Client: The site has a lone phenylalanine, set in a loop. What protein does it belong to?

Consultant: A metallo-beta-lactamase domain-containing protein from Bacillales. All the complexes we discuss, and all the verdicts on binding, come from computation rather than measurement.

Client: The target sequence is: MEHSKESGILPLPLNLKLQNGNQMAVHAALLWGTDHLVLVDTGVPGQLDVIREGLEQAGFSLDQLTHVIITHQDRDHIGSLPELIRAKEGKLEVLAHEEGIPYLAGEIPLIKGGAYAESVKVNTALHDGDDLPFGGGLRVVYTPGHTPDHISLYHPSSKTLISGDAVVSSEGQVQPPVPNFTQNYPQALRSVKKLAALDVETVITYHGGVCTGAVQERLKEIAAGVK

The starting design, an 84-residue minibinder, is: MKSSYEISAEAMKKLLKKFEEEGIEAFYMQAFLADPDKKNPDGLYDLNIVMEVKAKDKSKVEELIDDLKEEFKKRGYKLWVDFI

The predicted pose of the binder on its target:
């Protein structure tokens, strides 16, 4: 694949092999520029080789990876982060919202399940409204509710939202946060309202994949409580 | 006749309800048909369920899954359960 553009964004499906040979993907994302390659989320534990292969299929290599951004503390987002750090021999900058730092450091138990994460040092604490130079410009949007440390990322030049778990999708349609898996549902809906104020043409949902077509209107409906 | 989305959602909702009643914490669950247009060699549609759960009594999780497998087999579906 040719990467002739100076910067960009791509979804990165991380496939899980299931019984009977079927697959299910979680959807990380990549951002690149002349001096960086950034991965957003790392799948479940044991997916380092899947990440490596996904990078290669996108025309990159693991050696080129410079940063990882974590959207939130859940095990299916941070799962391969320790493996990735070890494989990079410490040549990897880890970014996460400041509220996530104690969880990722293994200092307090993960909200889901009460286990302690394998300790990871966050090199850069993120805050609502931070502008990052990744992919030609990336805005941090603090979107708590699913977890207290949750962020989404907005890429203005392509009008692409990396939602994390602030919303999910099914069959190409953005869907509301899942109540059973959301710590604070009213807060999650207020976070979707923040996202609905952005000029969004594409949503990369971690659970469900890429959505296009009237996604901004769908986000407004979800924020208003429409199913 | 239920669509592939409807049968998958039904399986997930039934399991989540039973887990709640038994005090089993579910952190993630997704259900989907592998191929909504094609039966497997046993003449059943394959229905995948992927989940992450925590339970004090793992045998109760397996019991509830086995019950759902039996119910859905009678309805033409073979359930495949994967834990993440």
């Amino acid at each position: 694949m040719e990467h002739s553009k100076e910067s960009g964004i791509l979804p990165l499906p991380l496939n899980l092999k299931l019984q009977n040979g079927n697959q299910m993907a979680v959807h990380a994302a990549l951002l690149w520029g002349t001096d960086h390659l950034v991965l957003v989320d790392t799948g479940v534990p044991g997916q380092l080789d899947v990440i490596r292969e996904g990078l290669e299929q996108a025309g990159f290599s693991l050696d080129q990876l410079t940063h990882v951004i974590i959207t939130h503390q859940d095990r299916d987002h941070i799962g391969s982060l320790p493996e990735l750090i070890r494989a990079k021999e410490g040549k990897l900058e880890v970014l996460a919202h400041e509220e996530g730092i104690p969880y990722l450091a293994g200092e307090i138990p993960l909200i889901k399940g009460g286990a302690y994460a394998e300790s990871v040092k966050v090199n850069t604490a993120l805050h609502d409204g931070d502008d990052l130079p990744f992919g030609g410009g990336l805005r941090v949007v603090y979107t708590p509710g699913h977890t207290p440390d949750h962020i989404s990322l907005y890429h203005p030049s392509s009008k692409t939202l990396i939602s994390g778990d602030a919303v999910v999708s099914s069959e190409g349609q953005v869907q509301p946060p899942v109540p059973n898996f959301t710590q604070n549902y009213p807060q999650a809906l207020r976070s979707v309202k923040k996202l609905a104020a952005l000029d969004v043409e594409t949503v990369i949902t971690y659970h469900g994949g890429v959505c296009t077509g009237a996604v901004q209107e769908r986000l407004k409906e979800i924020a208003a409580g429409v199913k | 006749m239920k669509s592939s989305y409807e049968i998958s959602a039904e399986a997930m909702k039934k399991l989540l309800k039973k887990f709640e009643e038994e005090g089993i914490e579910a952190f993630y669950m997704q259900a989907f048909l592998a191929d909504p247009d094609k039966k497997n060699p046993d003449g059943l549609y394959d229905l995948n369920i992927v989940m992450e759960v925590k339970a004090k009594d793992k045998s109760k999780v397996e019991e509830l899954i086995d019950d759902l497998k039996e119910e859905f087999k009678k309805r033409g579906y073979k359930l495949w359960v994967d834990f993440i």

Where do they meet?

Consultant: The binder's strands lie against the target's L18, Q19, N20 and M24 and reach R75, K112, G113 and H207. Its first helix touches N180 and that phenylalanine, F181. Replacements are always in the binder, and the residues they touch are the target's. Each mutant is built on, and compared with, the best design so far, the incumbent.

Client: Take A34K. This loop alanine only grazes the target's N22.

Consultant: Predicted binding is improved, and the mutant becomes the incumbent. The lysine packs against N22 and hydrogen-bonds to the backbone of N20, probably because its long, amine-tipped side chain reaches polar groups that alanine cannot.

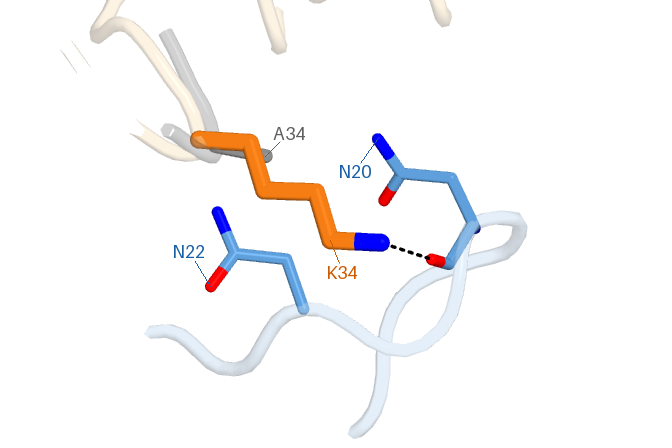
A34K beside the target's N20 and N22, with the old side chain gray, the new one orange and target residues blue. Dashes in these pictures mark polar contacts in a single prediction; the description keeps to bonds found in a majority of the models.

Client: What about A26I with V50W? A26, in a loop, brushes N180 and F181, while V50, on the second strand, rests on L18 and M24.

Consultant: A large predicted loss, with no reliable placement of the binder. Tryptophan may be too bulky for the valine's spot, though the isoleucine could also be responsible.

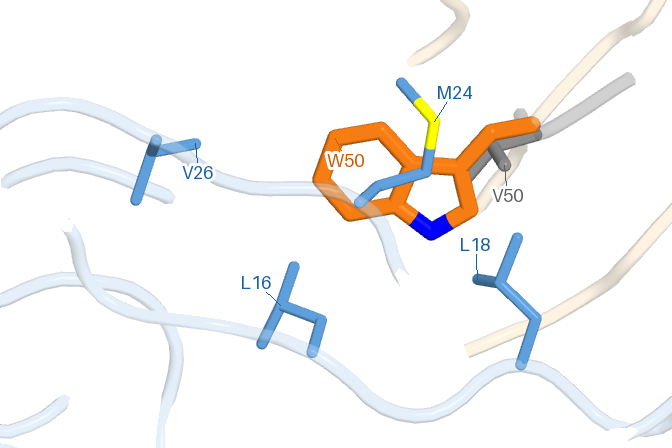
V50W with the target's L16, L18, M24 and V26.

Client: And N48L with W80E? On the second strand, N48 touches L18 and hydrogen-bonds to N20 and N22. On the third, W80 lies against Q19 and N20.

Consultant: The pair comes out ahead in the prediction and is carried forward. L48 packs on N22 and E80 hydrogen-bonds to it. The first helix gains contacts with Q175 and V178, although K34 loses its packing and its bond to N20. A carboxylate plausibly suits this amide-rich patch better than an indole, but neither replacement is tested alone.

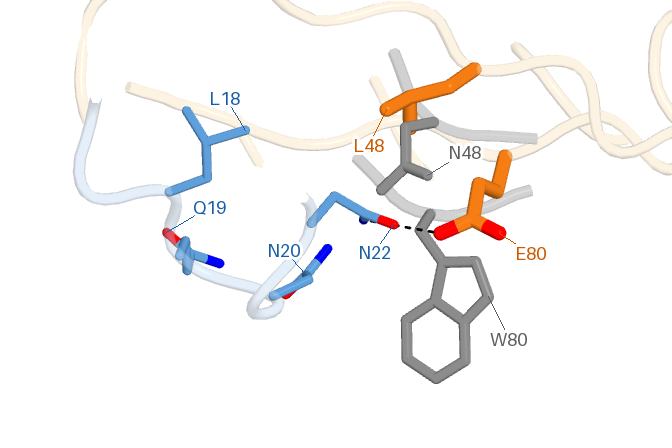
N48L and W80E with the target's L18, Q19, N20 and N22.

Client: How about Y5R and D82H? Y5, in the first helix, touches S170 and Q175. D82, on the third strand, packs on L18, N20 and N22, and hydrogen-bonds to the backbone of Q19, N20 and N22 and to the N22 side chain.

Consultant: This is predicted to bind far worse. R5 forms a salt bridge with E171, and H82 keeps a bond to N22, but the bonds to the target's backbone disappear. A compact carboxylate can probably gather backbone NH groups in a way histidine cannot, though losing the tyrosine may matter too.

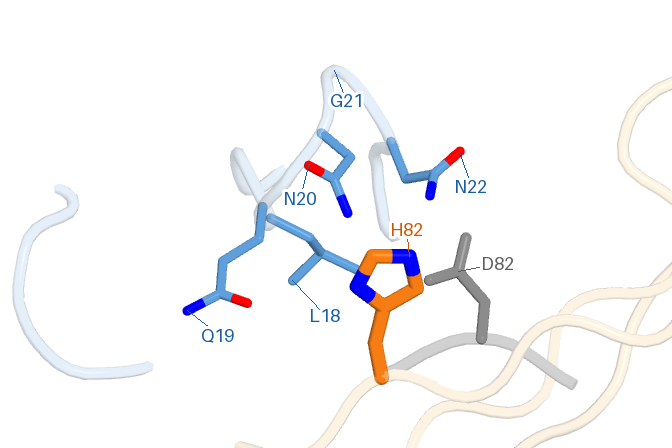
D82H with the target's L18, Q19, N20, G21 and N22.

Client: Consider L16F, Y28S, K34L and D82S. The binder's L16 rests on N180 and F181. Y28, on the first strand, packs on M24 and H207 and hydrogen-bonds to the histidine. K34 now bonds to N22, and D82 has its network.

Consultant: Predicted binding is sharply reduced, and no trustworthy pose emerges. Removing an aromatic ring and several hydrogen-bonding groups together may be too much, but the blame cannot be divided.

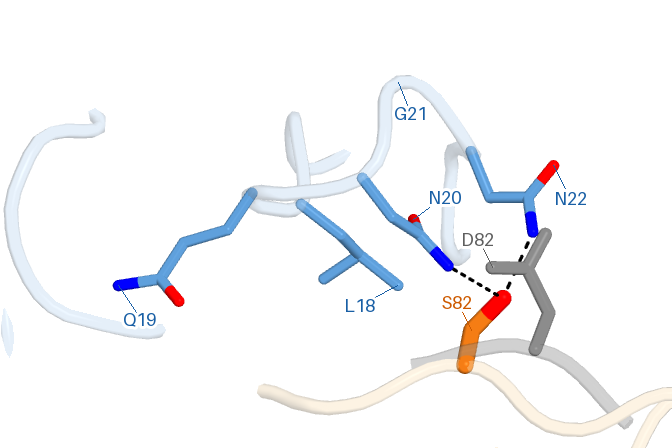
D82S among the target's L18, Q19, N20, G21 and N22.

Client: What happens with S3T, E20A, E25K and F32Y? S3 and E20 have no steady contact, E25 hydrogen-bonds from a loop to the backbone of G113, and F32, on the first strand, lies on M24.

Consultant: Predicted binding is essentially unchanged, so the incumbent stays. Y32 keeps M24 and adds a bond to the backbone of Q23, while K25 merely skims G113. T3 and A20 still have no steady partner. The gains and losses may cancel.

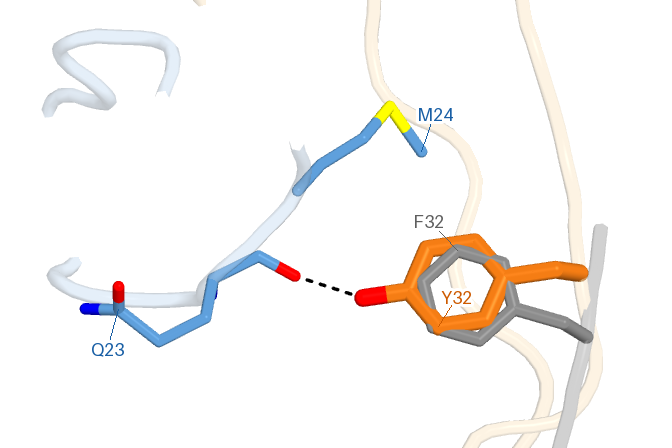
F32Y beside the target's Q23 and M24.

Client: Take K17D, F27A, Y28F and Q30H. K17 has no lasting contact. On the first strand, F27 packs on K112 and G113 and bonds to K112 through its backbone, Y28 holds M24 and H207, and Q30 brushes M24, H207 and G208.

Consultant: A predicted gain, and all four join the incumbent. H30 packs on M24 and H207, F28 sits on M24 and D76, A27 makes only glancing contacts, and D17 has no steady ones. In the helix, K13 reaches N180, and Y5 packs on P176 and bonds to its backbone. Trading bulk at 27 for a ring at 30 may seat the binder better, though no single replacement can claim the credit.

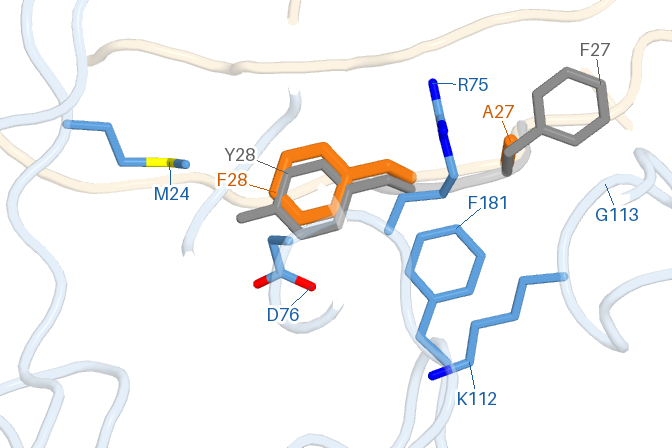
Y28F and F27A, with the old binder laid onto the new pose, near the target's M24, R75, D76, K112, G113 and F181.

Client: And F28L with K34I? The phenylalanine lies on M24 and D76, and the lysine bonds to N22.

Consultant: Together they are expected to hurt. L28 shifts to F181 and makes a backbone bond to K112, while I34 hardly reaches N22. Isoleucine's side chain cannot hydrogen-bond, which is a likely cost, and the smaller residue at 28 may add to it.

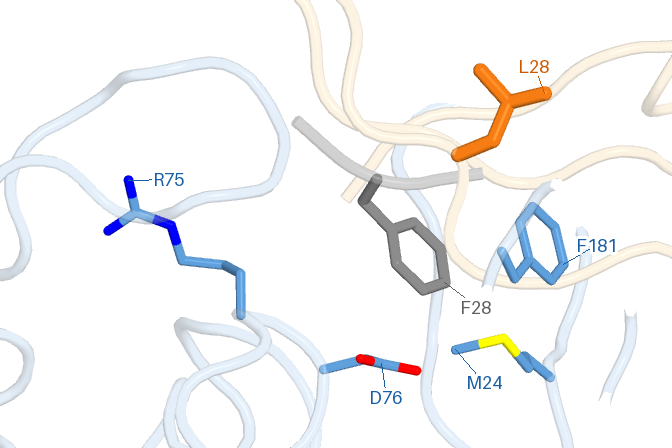
F28L with the target's M24, R75, D76 and F181.

Client: What about Y5S and D82S? Y5 now packs on V168, Q175 and P176 and bonds to the backbone of P176. D82 retains its bonds to Q19, N20 and N22.

Consultant: The mutant falls far behind in the prediction. S5 touches only Q175, and S82 only L18. The binder's V81 and F83 also lose their backbone bonds to N20 and Q19. Serine seems too short for either job, and the aspartate may help hold its whole strand in place.

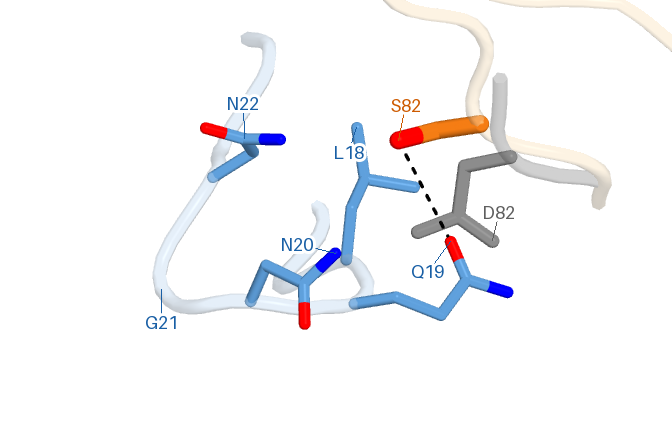
D82S against the target's L18, Q19, N20, G21 and N22.

Client: How do E25Q and F28Y fare? E25 now just grazes G113 and G114, and F28 packs on M24 and D76.

Consultant: The prediction is about level, and neither is kept. Q25 remains peripheral. Y28 preserves the packing and adds a hydrogen bond to D76, but H30 loses M24. Either ring appears acceptable in this setting.

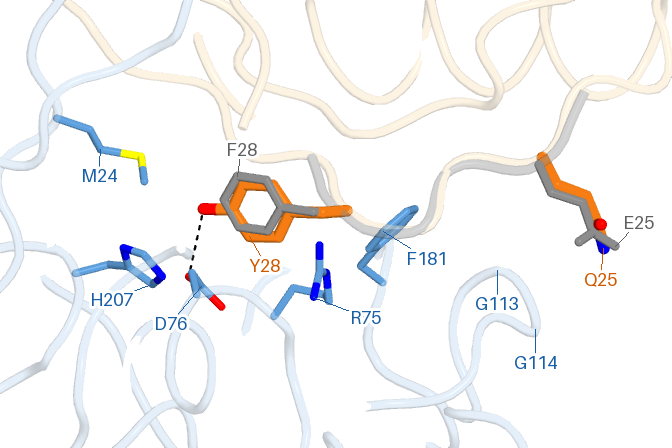
F28Y and E25Q with the target's M24, R75, D76, G113, G114, F181 and H207.

Client: And L16S with K58Q? The leucine rests on N180 and F181, while K58, in the second helix, has no steady partner.

Consultant: There is no real change in predicted binding, and the incumbent stands. S16 barely reaches those residues, and Q58 brushes Q19. The leucine's packing apparently contributes little.

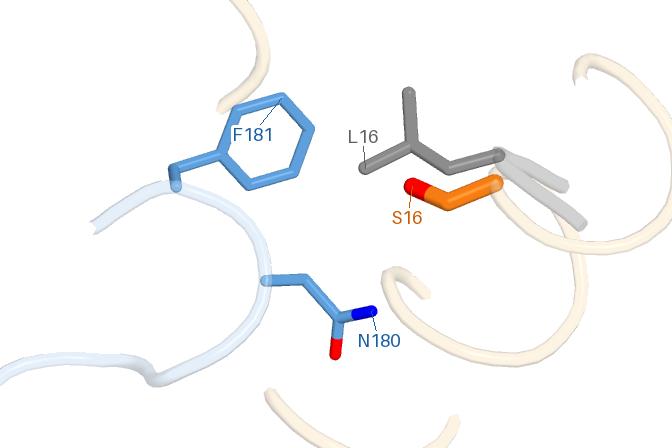
L16S beside the target's N180 and F181.

Client: Consider M12I, K34N, L48A and E80T. M12, in the first helix, skims V178 and F181. K34 and E80 hydrogen-bond to N22, and L48 packs on it.

Consultant: This one is predicted to bind worse. I12 packs on V178, and the other three keep their kind of contact with N22. However, D82 loses its packing and backbone bond there, and F83 its backbone bond to Q19. Shorter side chains around N22 may support the third strand less well.

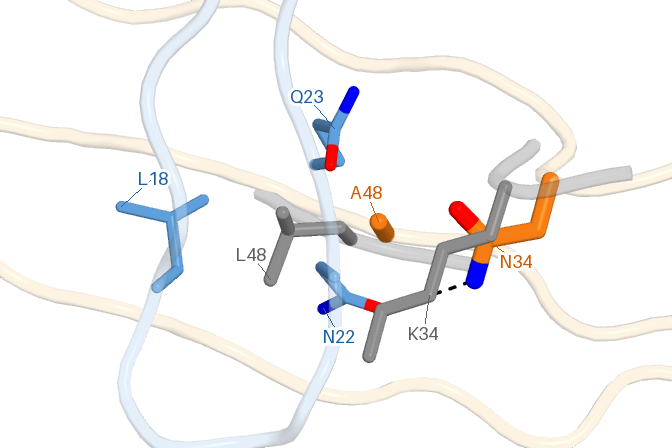
K34N and L48A with the target's L18, N22 and Q23.

Client: What of L16F, A27L, F32L and L48I? L16 touches N180 and F181, A27 brushes R75, K112 and G113, F32 lies on M24, and L48 on N22.

Consultant: Predicted binding is reduced. L27 packs on R75 and G113, and the others keep their partners, while K34 loses its bond to N22. That loss might contribute, but the contacts offer no clear explanation.

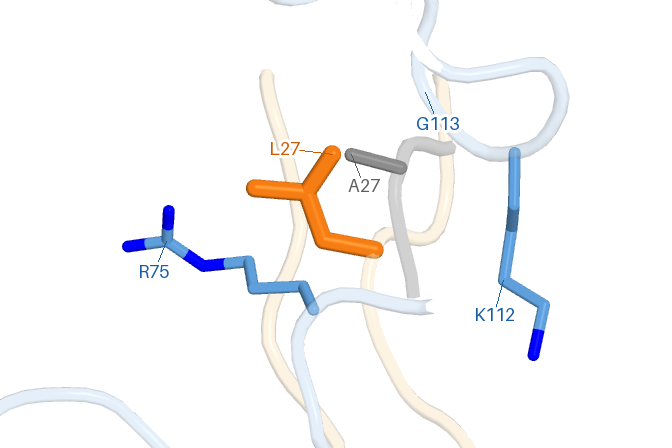
A27L near the target's R75, K112 and G113.

Client: Take Y5M, M12R, K34G and F83Q. Y5 holds V168, Q175 and P176, M12 skims V178 and F181, and K34 bonds to N22. F83 packs on Q19 and pairs with it backbone to backbone.

Consultant: The predicted loss is large, and the binder adopts a different pose. M5 moves to V178 and H207, R12 lies on F181, G34 grazes M24, and Q83 has no steady contact. Weakening the helix and strand anchors together probably lets the binder slip.

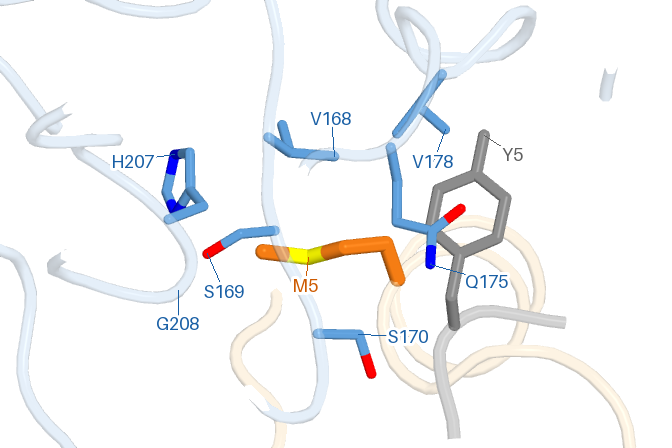
Y5M with the target's V168, S169, S170, Q175, V178, H207 and G208.

Client: How about M12S and K56S? M12 only brushes V178 and F181, and K56, in the second helix, has no lasting contact.

Consultant: They are expected to help, and both enter the incumbent. S12 hydrogen-bonds to N180 and packs on F181, while S56 has no steady partner. Y5 adds a bond to the backbone of P177, and A27 and F28 engage K112, although L16 leaves N180 and F181, and F28 leaves M24. The small serine at 12 may let the helix settle against the loop, but it is not tested alone.

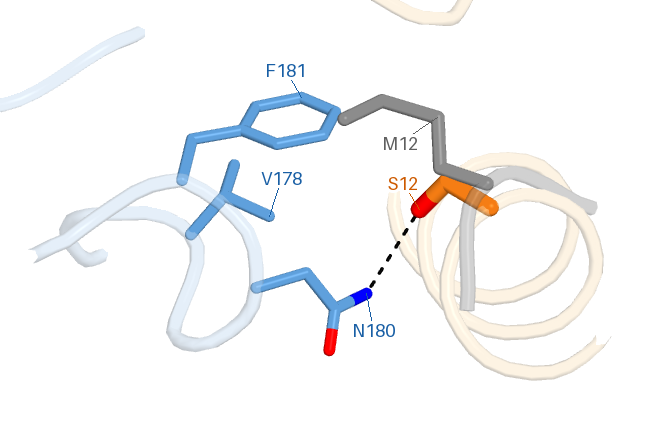
M12S beside the target's V178, N180 and F181.

Client: And S12R with F28Y? S12 bonds to N180 and touches F181. F28 now packs on F181 and makes a backbone bond to K112.

Consultant: The pair comes out behind in the prediction. R12 packs on V178 without the bond to N180, Y28 lies on M24, D76 and H207, and Y5 loses V168 and P176. Since tyrosine at 28 was tolerated earlier, the long arginine is the likelier cause, perhaps by displacing the helix.

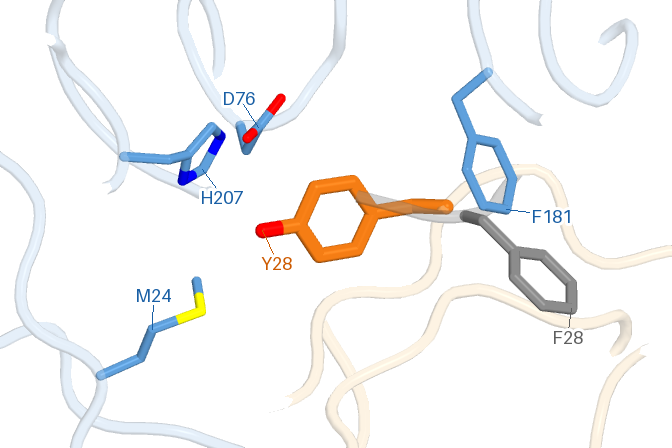
F28Y with the target's M24, D76, F181 and H207.

Client: Which design is best overall?

Consultant: The one carrying M12S, K17D, F27A, Y28F, Q30H, A34K, N48L, K56S and W80E. It is predicted to bind far better than the start, with a confidently modelled interface.

Its sequence is: MKSSYEISAEASKKLLDKFEEEGIEAAFMHAFLKDPDKKNPDGLYDLLIVMEVKASDKSKVEELIDDLKEEFKKRGYKLEVDFI

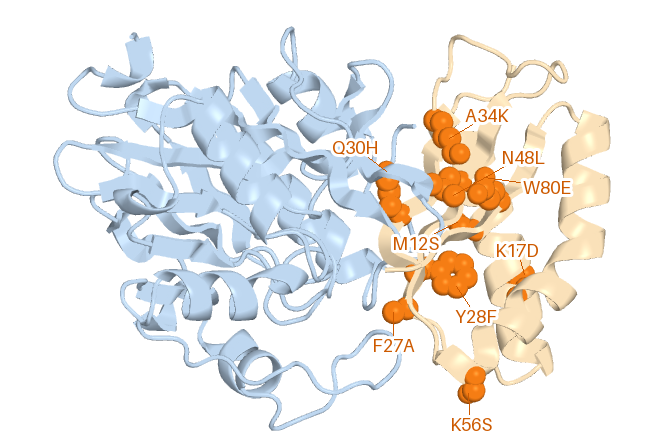
The whole final complex, with the target pale blue, the binder pale orange and side chains that differ from the start as orange spheres.

Client: So what does this target want from a binder?

Consultant: The predictions favor a polar grip on the target's Q19 to N22: aspartate at binder position 82, backbone bonds from 81 and 83, and lysine at 34 and glutamate at 80 bonding to N22, with leucine at 48 alongside. On the first helix, they favor tyrosine at 5 against V168, Q175 and P176, and a small polar residue at 12 facing N180 and F181. Between these anchors, H30, F32 and V50 cover the target's M24, an aromatic ring suits 28, alanine suffices at 27, and E52 pairs with R75. Positions 16 and 25 look more forgiving.

The predictions argue against replacing Y5 or D82, losing the polar side chain at 34, and putting arginine at 12 or tryptophan at 50. Those warnings come from combined replacements, so each is an inference. An extra hydrogen bond or salt bridge is not expected to help if the anchors loosen to make it.